Q: The target is a bacterial nucleotidyltransferase, or possibly one domain of it: MSTEVRWHYRFRNFSRAYTLLREALEREVAELNELEREGVIQRFEYTFELAWLTLKDRLEYDGVVLATVTPRNVIREAFAAKLITDGAAWTDMLTDRNLMSHTYDFARFETVIENIRNRYLALLDDLYQRFGLEALE

The starting binder is a nanobody, numbered sequentially along its chain: QVQLVESGGGLVQAGGSLRLSCAASGSISDLDPAGWYRQAPGKQRELVAAILLFGFTYYADSVKGRFTISRDNAKNTVYLQMNSLKPGDTAVYYCNLKILTEDSAESYWGQGTQVTVSS

Computed backbone of the complex, before any changes:
């Protein structure tokens, strides 16, 4: 499998996860029970995982050699390569994803879901649009 | 497999309109991205318009405000409404879909439909 095919395949998986996350966010957080809120968080975690891996695969396709393969380093390199524009917001998104992976604080779930809706979804929208257009060829 | 059938091309006077259709056959119900390309004689193929999910669209600068891409998921069909046509829009128009398989991303193209805009 070529590196060109790899980032396209990764991006299609991201797109599927992103679609499910957007659908889960159509309802207000106050309308969601605790299980549904966990579902939104799980969809966000999965979508974010695929987002940074798509950036990784694209950087490698572009010939960037990654000294370390971590979400933080890939976000930094993607910003430097101008694949993303708001490195600070992407870093905040990584921080919130990491907090949600290891917490049982349900009050924090509501706050993170609002941050996803109001801040992070736009970052994922931008990635989707950019790479969706580039996947056409 | 997947077949794309383009229709709606033809000869039209400048200032006129045409609507191109691209019907996809097969089990592809959530097509994203889908696009329309055109190629004029002696020129390279160019992306004219694309449609993604959630209302996201793209248009080449040369067609903004005149062309509209849309999709009917129930019919597995992508449309290109072309208004205020100019002689420079004369080209073969191609529908394009990118389909992901387990080992590849496959690009599907229609056979093309000729659009000719006369003065």
């Amino acid at each position: 499998m070529s590196t060109e095919v790899r980032w396209h395949y990764r991006f299609r998986n991201f797109s599927r996860a992103y679609t499910l996350l957007r659908e889960a966010l159509e309802r207000e957080v106050a309308e969601l029970n605790e299980l549904e809120r966990e579902g939104v968080i799980q969809r966000f975690e999965y979508t974010f995982e695929l987002a940074w891996l798509t950036l990784k695969d694209r950087l490698e396709y572009d010939g960037v050699v990654l000294a370390t393969v971590t979400p933080r380093n890939v976000i930094r390199e993607a910003f430097a390569a101008k694949l993303i524009t708001d490195g600070a917001a992407w870093t905040d998104m990584l921080t919130d994803r990491n907090l949600m992976s290891h917490t049982y604080d349900f009050a924090r779930f509501e706050t993170v879901i609002e941050n996803i809706r109001n801040r992070y979804l736009a970052l994922l929208d931008d990635l989707y649009q950019r790479f969706g257009l580039e996947a056409l060829e | 497999q997947v077949q794309l059938v383009e229709s709606g091309g033809g000869l039209v006077q400048a200032g006129g309109s045409l609507r191109l259709s691209c019907a996809a056959s097969g089990s592809i119900s959530d097509l994203d991205p889908a696009g329309w390309y055109r190629q004029a004689p002696g020129k390279q193929r160019e992306l004219v318009a694309a449609i993604l999910l959630f209302g996201f669209t793209y248009y080449a600068d040369s067609v903004k405000g005149r062309f509209t891409i849309s999709r009917d998921n129930a019919k597995n069909t992508v449309y290109l409404q072309m208004n205020s046509l100019k002689p420079g829009d004369t080209a073969v128009y191609y529908c394009n879909l990118k389909i992901l398989t387990e080992d590849s991303a496959e690009s599907y193209w229609g056979q093309g439909t000729q659009v000719t805009v006369s003065s």

How does it sit?

A: It lies against helices near both ends of the target's sequence. In CDR2, L52, L53, F54, F56 and Y58 cover the target's Y18, T19, R22 and the stretch from D125 to L133. In CDR1, D32 hydrogen-bonds to the target's Y128 and P33 rests on L136. CDR3 reaches the target's H8, R12 and A135, and framework W109 meets its final residue, E137. All structures and changes in binding here are computed, not measured.

Q: The binder's A105, in CDR3, rests on the target's H8. Tell me if A105→T compromises predicted binding.

A: No, predicted binding is intact. Threonine only grazes H8, while the binder's K98 picks up the target's L136. The alanine contact seems to matter little, and the starting design remains the parent sequence.

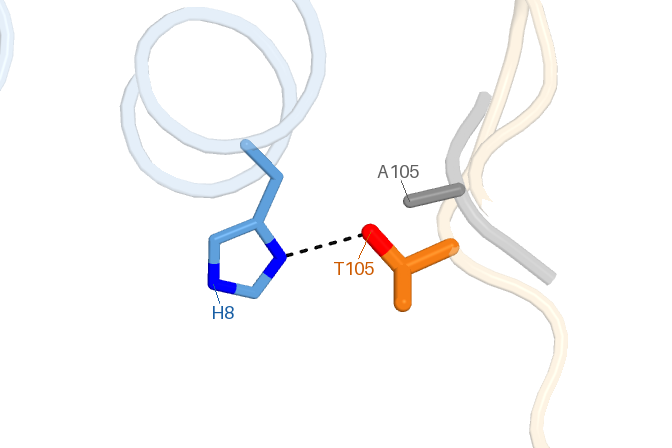
A105→T beside the target's H8, with the old side chain gray, the new one orange and target residues blue. The close-ups each come from a single predicted structure, whose polar contacts are dashed; a bond that most other predictions lack is treated as absent in the text.

Q: F54, in CDR2, lies against the target's Y18, T19 and R22. Were the binder to carry F54→L, how would it fare?

A: Likely on par with the parent sequence, so the swap is not kept. Leucine settles on the target's S15 and R16 instead, suggesting that a sizeable hydrophobic side chain can find other footing along this helix.

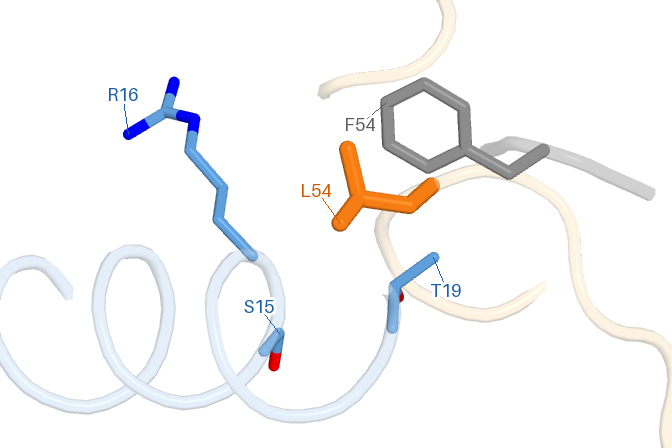
F54→L near the target's S15, R16 and T19, with the old binder laid onto the new pose.

Q: Y58, also in CDR2, touches the target's L133. Would Y58→E leave the mutant binding any differently?

A: Yes, more weakly, by prediction. Glutamate still reaches L133, but a charged group is probably a poorer neighbour for leucine than a ring is. Tyrosine stays.

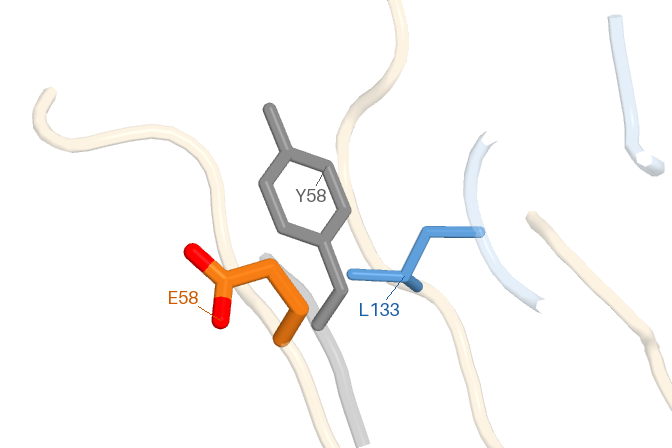
Y58→E beside the target's L133.

Q: S104, in CDR3, only brushes the target's V5. Is the predicted effect of S104→R on affinity positive, negative or null?

A: Null. Arginine merely skims the target's Y9, so this position probably lies too far out to contribute much. The parent sequence is unchanged.

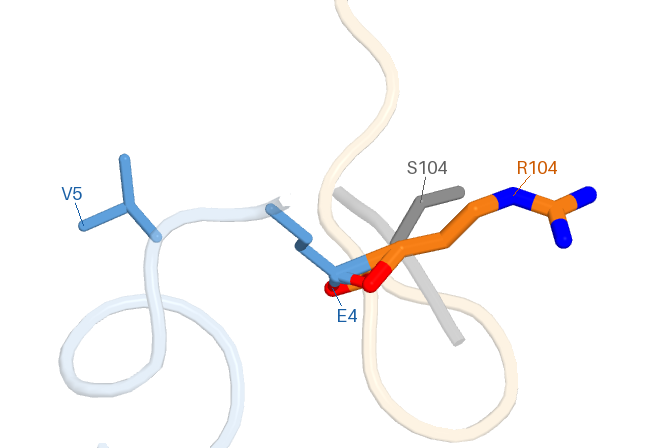
S104→R near the target's E4 and V5.

Q: P33, in CDR1, sits on the target's L136, and Y58 on its L133. Suppose P33→L + Y58→H were present. Would this become a poorer binder?

A: No, it is predicted to be a better one, and this mutant becomes the parent sequence. L33 covers the target's A135 as well as L136, and H58 keeps L133. The binder's L53 gains the target's F11, R12 and S15, while F54 leaves Y18 and R22. Broader hydrophobic packing may explain the gain, but neither swap can be credited alone.

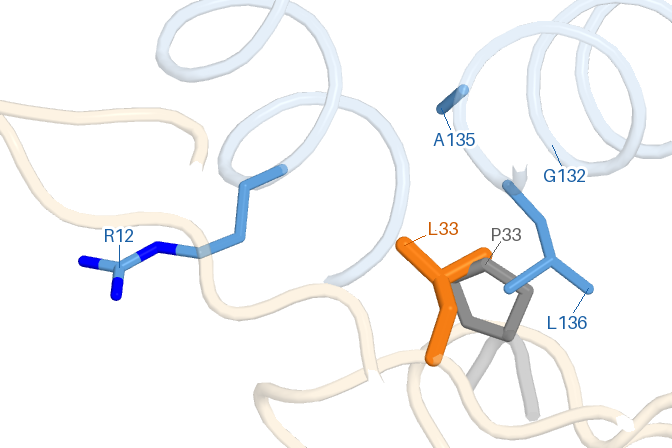
P33→L with the target's R12, G132, A135 and L136.

Q: L33 now covers the target's A135 and L136, and L52, in CDR2, lies on its Y128 and G132. What happens to predicted affinity with L33→E + L52→K?

A: It falls sharply, and both leucines stay. The mutant cannot be placed reliably on the target, so there are no new contacts to describe. Charges on this largely nonpolar surface are a plausible cause, though the blame cannot be divided.

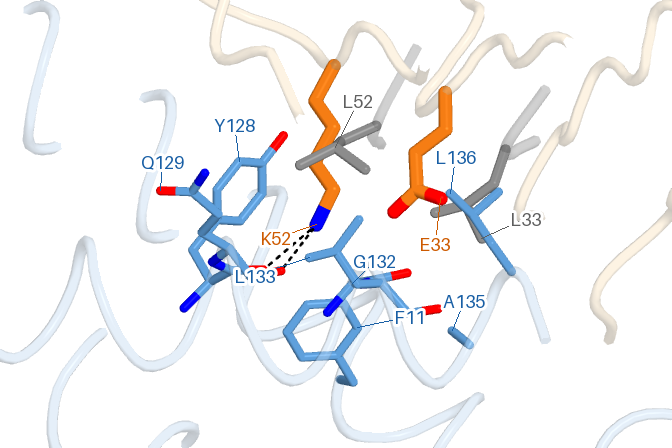
L33→E + L52→K with the target's F11, Y128, Q129, G132, L133, A135 and L136.

Q: In CDR3, T101 grazes the target's V5 and Y9, and S107 grazes its E137. Tell me if T101→K + S107→N compromises predicted binding.

A: Yes, severely, and the pair is dropped. K101 brushes the same residues, N107 has no lasting contact, and the binder's A105 loses the target's H8. These small changes do not explain so large a loss.

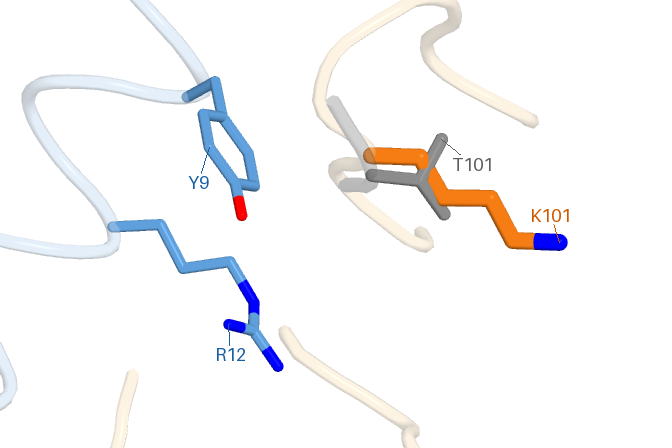
T101→K near the target's Y9 and R12.

Q: L100, in CDR3, nestles against the target's H8 and R12. How would a mutant carrying L100→E fare?

A: Likely worse than the parent sequence, which stands. Glutamate keeps R12 but loses H8, the binder shifts, and its L53 comes off the target's F11, R12 and S15. An acid beside arginine looks attractive, but the site seems to favor nonpolar packing, perhaps against the arginine's carbon chain.

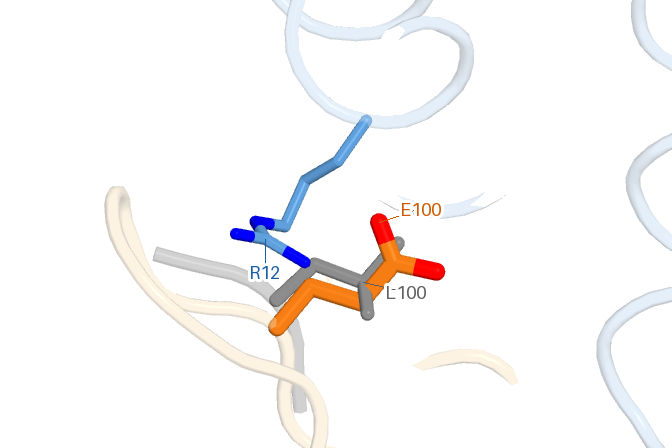
L100→E beside the target's R12, with the old binder laid onto the new pose.

Q: N96, at the base of CDR3, touches the target's L136. Would N96→R leave the mutant binding any differently?

A: Yes, it is expected to bind more strongly, and the swap joins the parent sequence. Arginine keeps that contact and hydrogen-bonds to the backbone of the target's L136 and E137. Its length and positive charge probably suit the acidic end of the chain. The binder's F56 also gains the target's Y18 and T19.

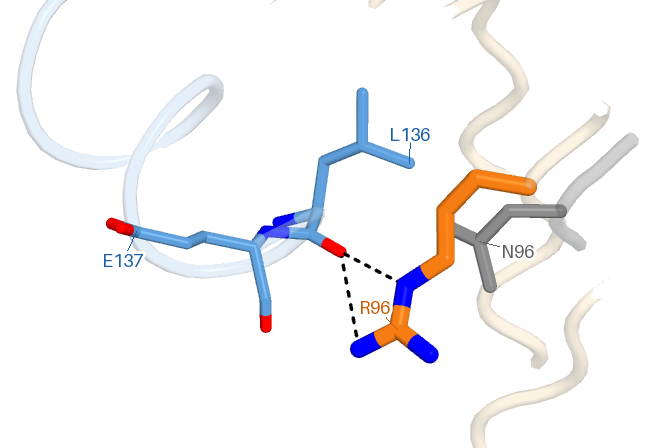
N96→R with the target's L136 and E137.

Q: L100 still lies on the target's H8 and R12, and its backbone now hydrogen-bonds to R12. Is the predicted effect of L100→I on affinity positive, negative or null?

A: Positive, so I100 is carried forward. Isoleucine makes the same contacts, which leaves the gain unexplained. Branching closer to the backbone may give a snugger fit while keeping the side chain nonpolar.

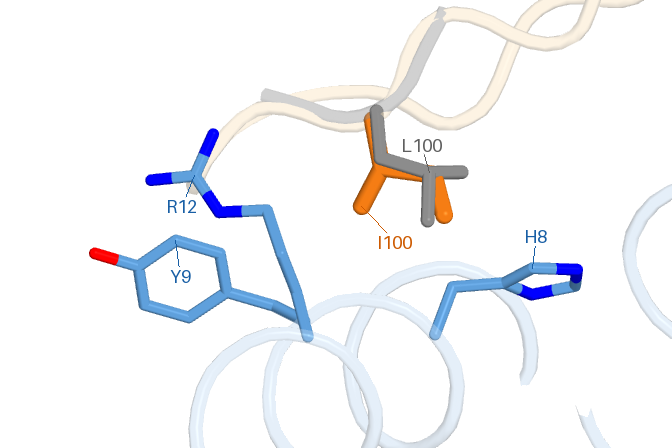
L100→I with the target's H8, Y9 and R12.

Q: Suppose I100→T were present, replacing that isoleucine on the target's H8 and R12. Would this become a poorer binder?

A: Yes, a much poorer one by prediction, and I100 stays. Threonine hardly reaches R12, the backbone hydrogen bond goes and the pose shifts. The binder's K98 also loses its hold on the target's A135 and L136. Threonine branches like isoleucine but is smaller and polar, so branching alone appears insufficient.

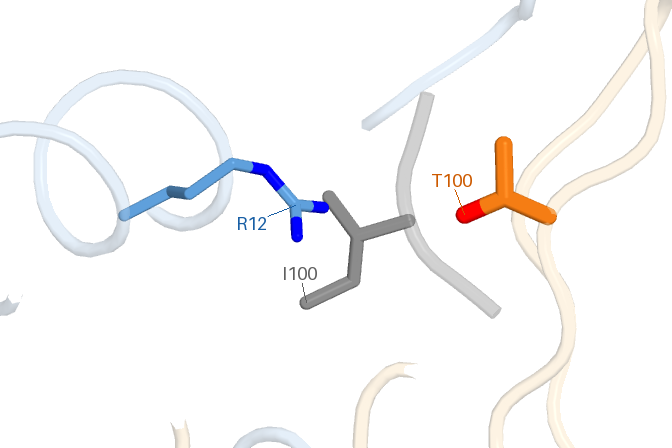
I100→T beside the target's R12, with the old binder laid onto the new pose.

Q: R96 hydrogen-bonds to the backbone of the target's L136 and E137, and E102, in CDR3, rests on its Y9. What happens to predicted affinity with R96→I + E102→F?

A: It drops steeply, and neither swap is kept. I96 touches L136 but its side chain cannot hydrogen-bond, while F102 only skims the target's R12 and N13. The binder moves, and its framework Y37 leaves L136. The lost arginine bonds are a likely factor, though F102 may contribute.

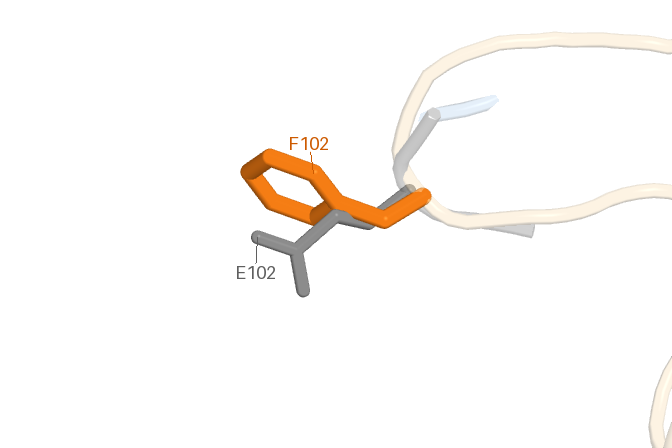
E102→F, with the old binder laid onto the new pose and no target residue close enough to draw.

Q: With R96 holding the target's tail and I100 on its H8 and R12, tell me if R96→N + I100→F compromises predicted binding.

A: Yes, badly, so the parent sequence stands. N96 barely reaches the target's L136. F100 keeps R12 and the backbone bond but trades H8 for F11, which the binder's L53 loses as the pose shifts. Restoring asparagine undoes an earlier gain, so the ring's own effect is uncertain.

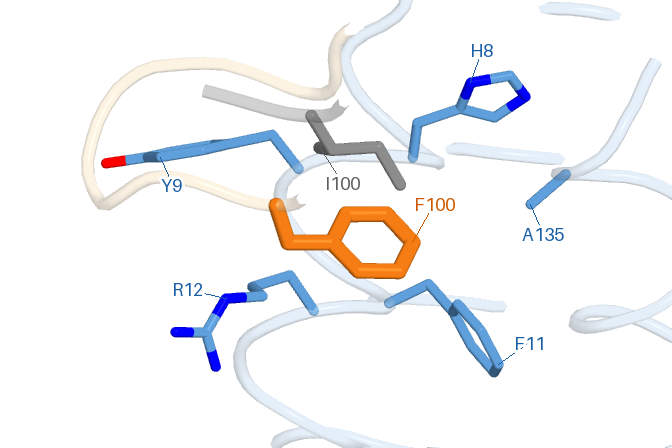
I100→F with the target's H8, Y9, F11, R12 and A135.

Q: F54 now lies along the target's S15, R16 and T19. Were the binder to carry F54→V, how would it fare?

A: Likely worse than the parent sequence, so F54 stays. Valine retains only T19. Leucine was tolerated in the starting design, which suggests that reach matters here more than a ring, and that valine is too short.

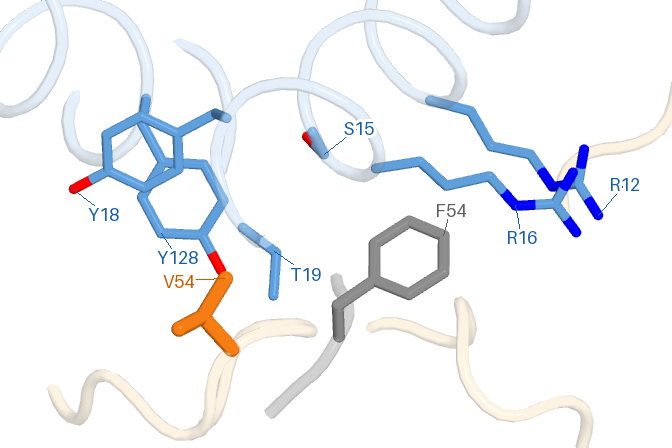
F54→V with the target's R12, S15, R16, Y18, T19 and Y128.

Q: L52 sits on the target's Y128, Q129 and G132. Would L52→F leave the mutant binding any differently?

A: Yes, far more weakly in the prediction, and leucine stays. Phenylalanine keeps Y128 and Q129 but exchanges G132 for L133. The binder shifts, with L31 leaving the target's R12, L33 leaving A135 and Y37 leaving L136. Glycine lets a partner approach the helix closely, and the ring may be too bulky for that fit.

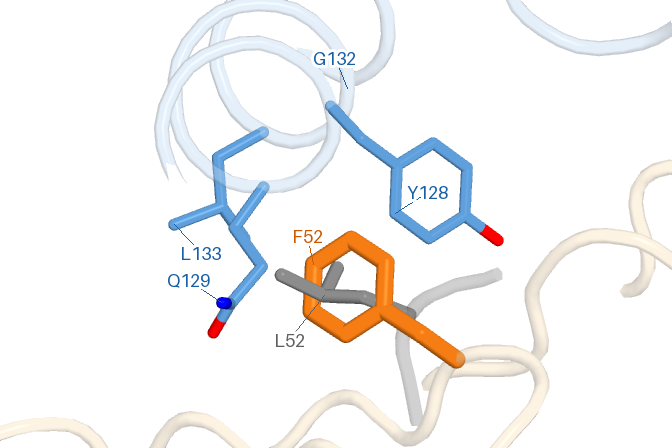
L52→F with the target's Y128, Q129, G132 and L133, with the old binder laid onto the new pose.

Q: R96 still bonds to the target's tail, and E102 touches its Y9. Is the predicted effect of R96→W + E102→Y on affinity positive, negative or null?

A: Strongly negative, and the pair is discarded. W96 lies on the target's L136 without the backbone bonds, Y102 only brushes Y9, R12, N13 and R16, and the pose shifts. This again points to arginine's value, although position 102 changes too.

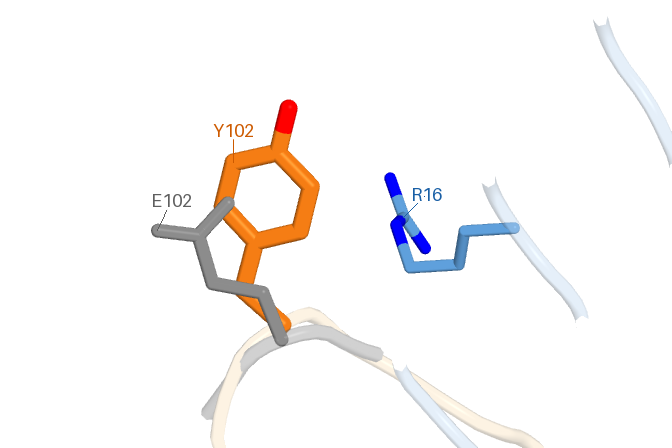
E102→Y near the target's R16, with the old binder laid onto the new pose.

Q: Which design comes out best overall?

A: The one carrying P33→L + Y58→H + N96→R + L100→I. It is predicted to bind far better than the start, with a confidently modelled interface.

Its sequence is: QVQLVESGGGLVQAGGSLRLSCAASGSISDLDLAGWYRQAPGKQRELVAAILLFGFTHYADSVKGRFTISRDNAKNTVYLQMNSLKPGDTAVYYCRLKIITEDSAESYWGQGTQVTVSS

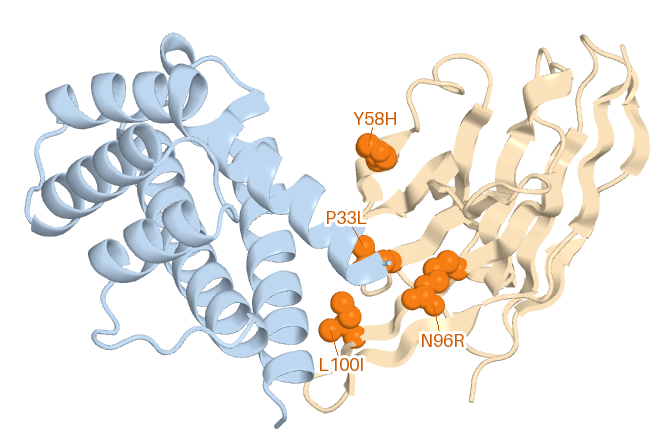
The final complex, with the target pale blue, the binder pale orange and side chains that differ from the start as orange spheres.

Q: What does this target want from a binder?

A: The predictions favor hydrophobic packing on its helices, with hydrogen bonds at its tail. At binder position 96 they favor arginine, reaching the backbone of the target's L136 and E137, alongside K98 bonding to H8 and the A135 backbone. At 100 they favor isoleucine against the target's H8 and R12. Leucine suits 52, over the target's G132, and 54 needs the reach of phenylalanine or leucine. L33 on the target's A135 and L136 and H58 on its Q129 and L133 are supported as a pair. The binder's L53 and F56, never varied, span both helices.

The predictions argue against glutamate at 58 or 100, threonine at 100, valine at 54, phenylalanine at 52, and charges at 33 and 52 together. Every mutant that gives up R96 fares poorly, though each has a second swap. The swaps at 104 and 105 make little difference, but light contact is no guarantee of tolerance, as T101→K + S107→N shows.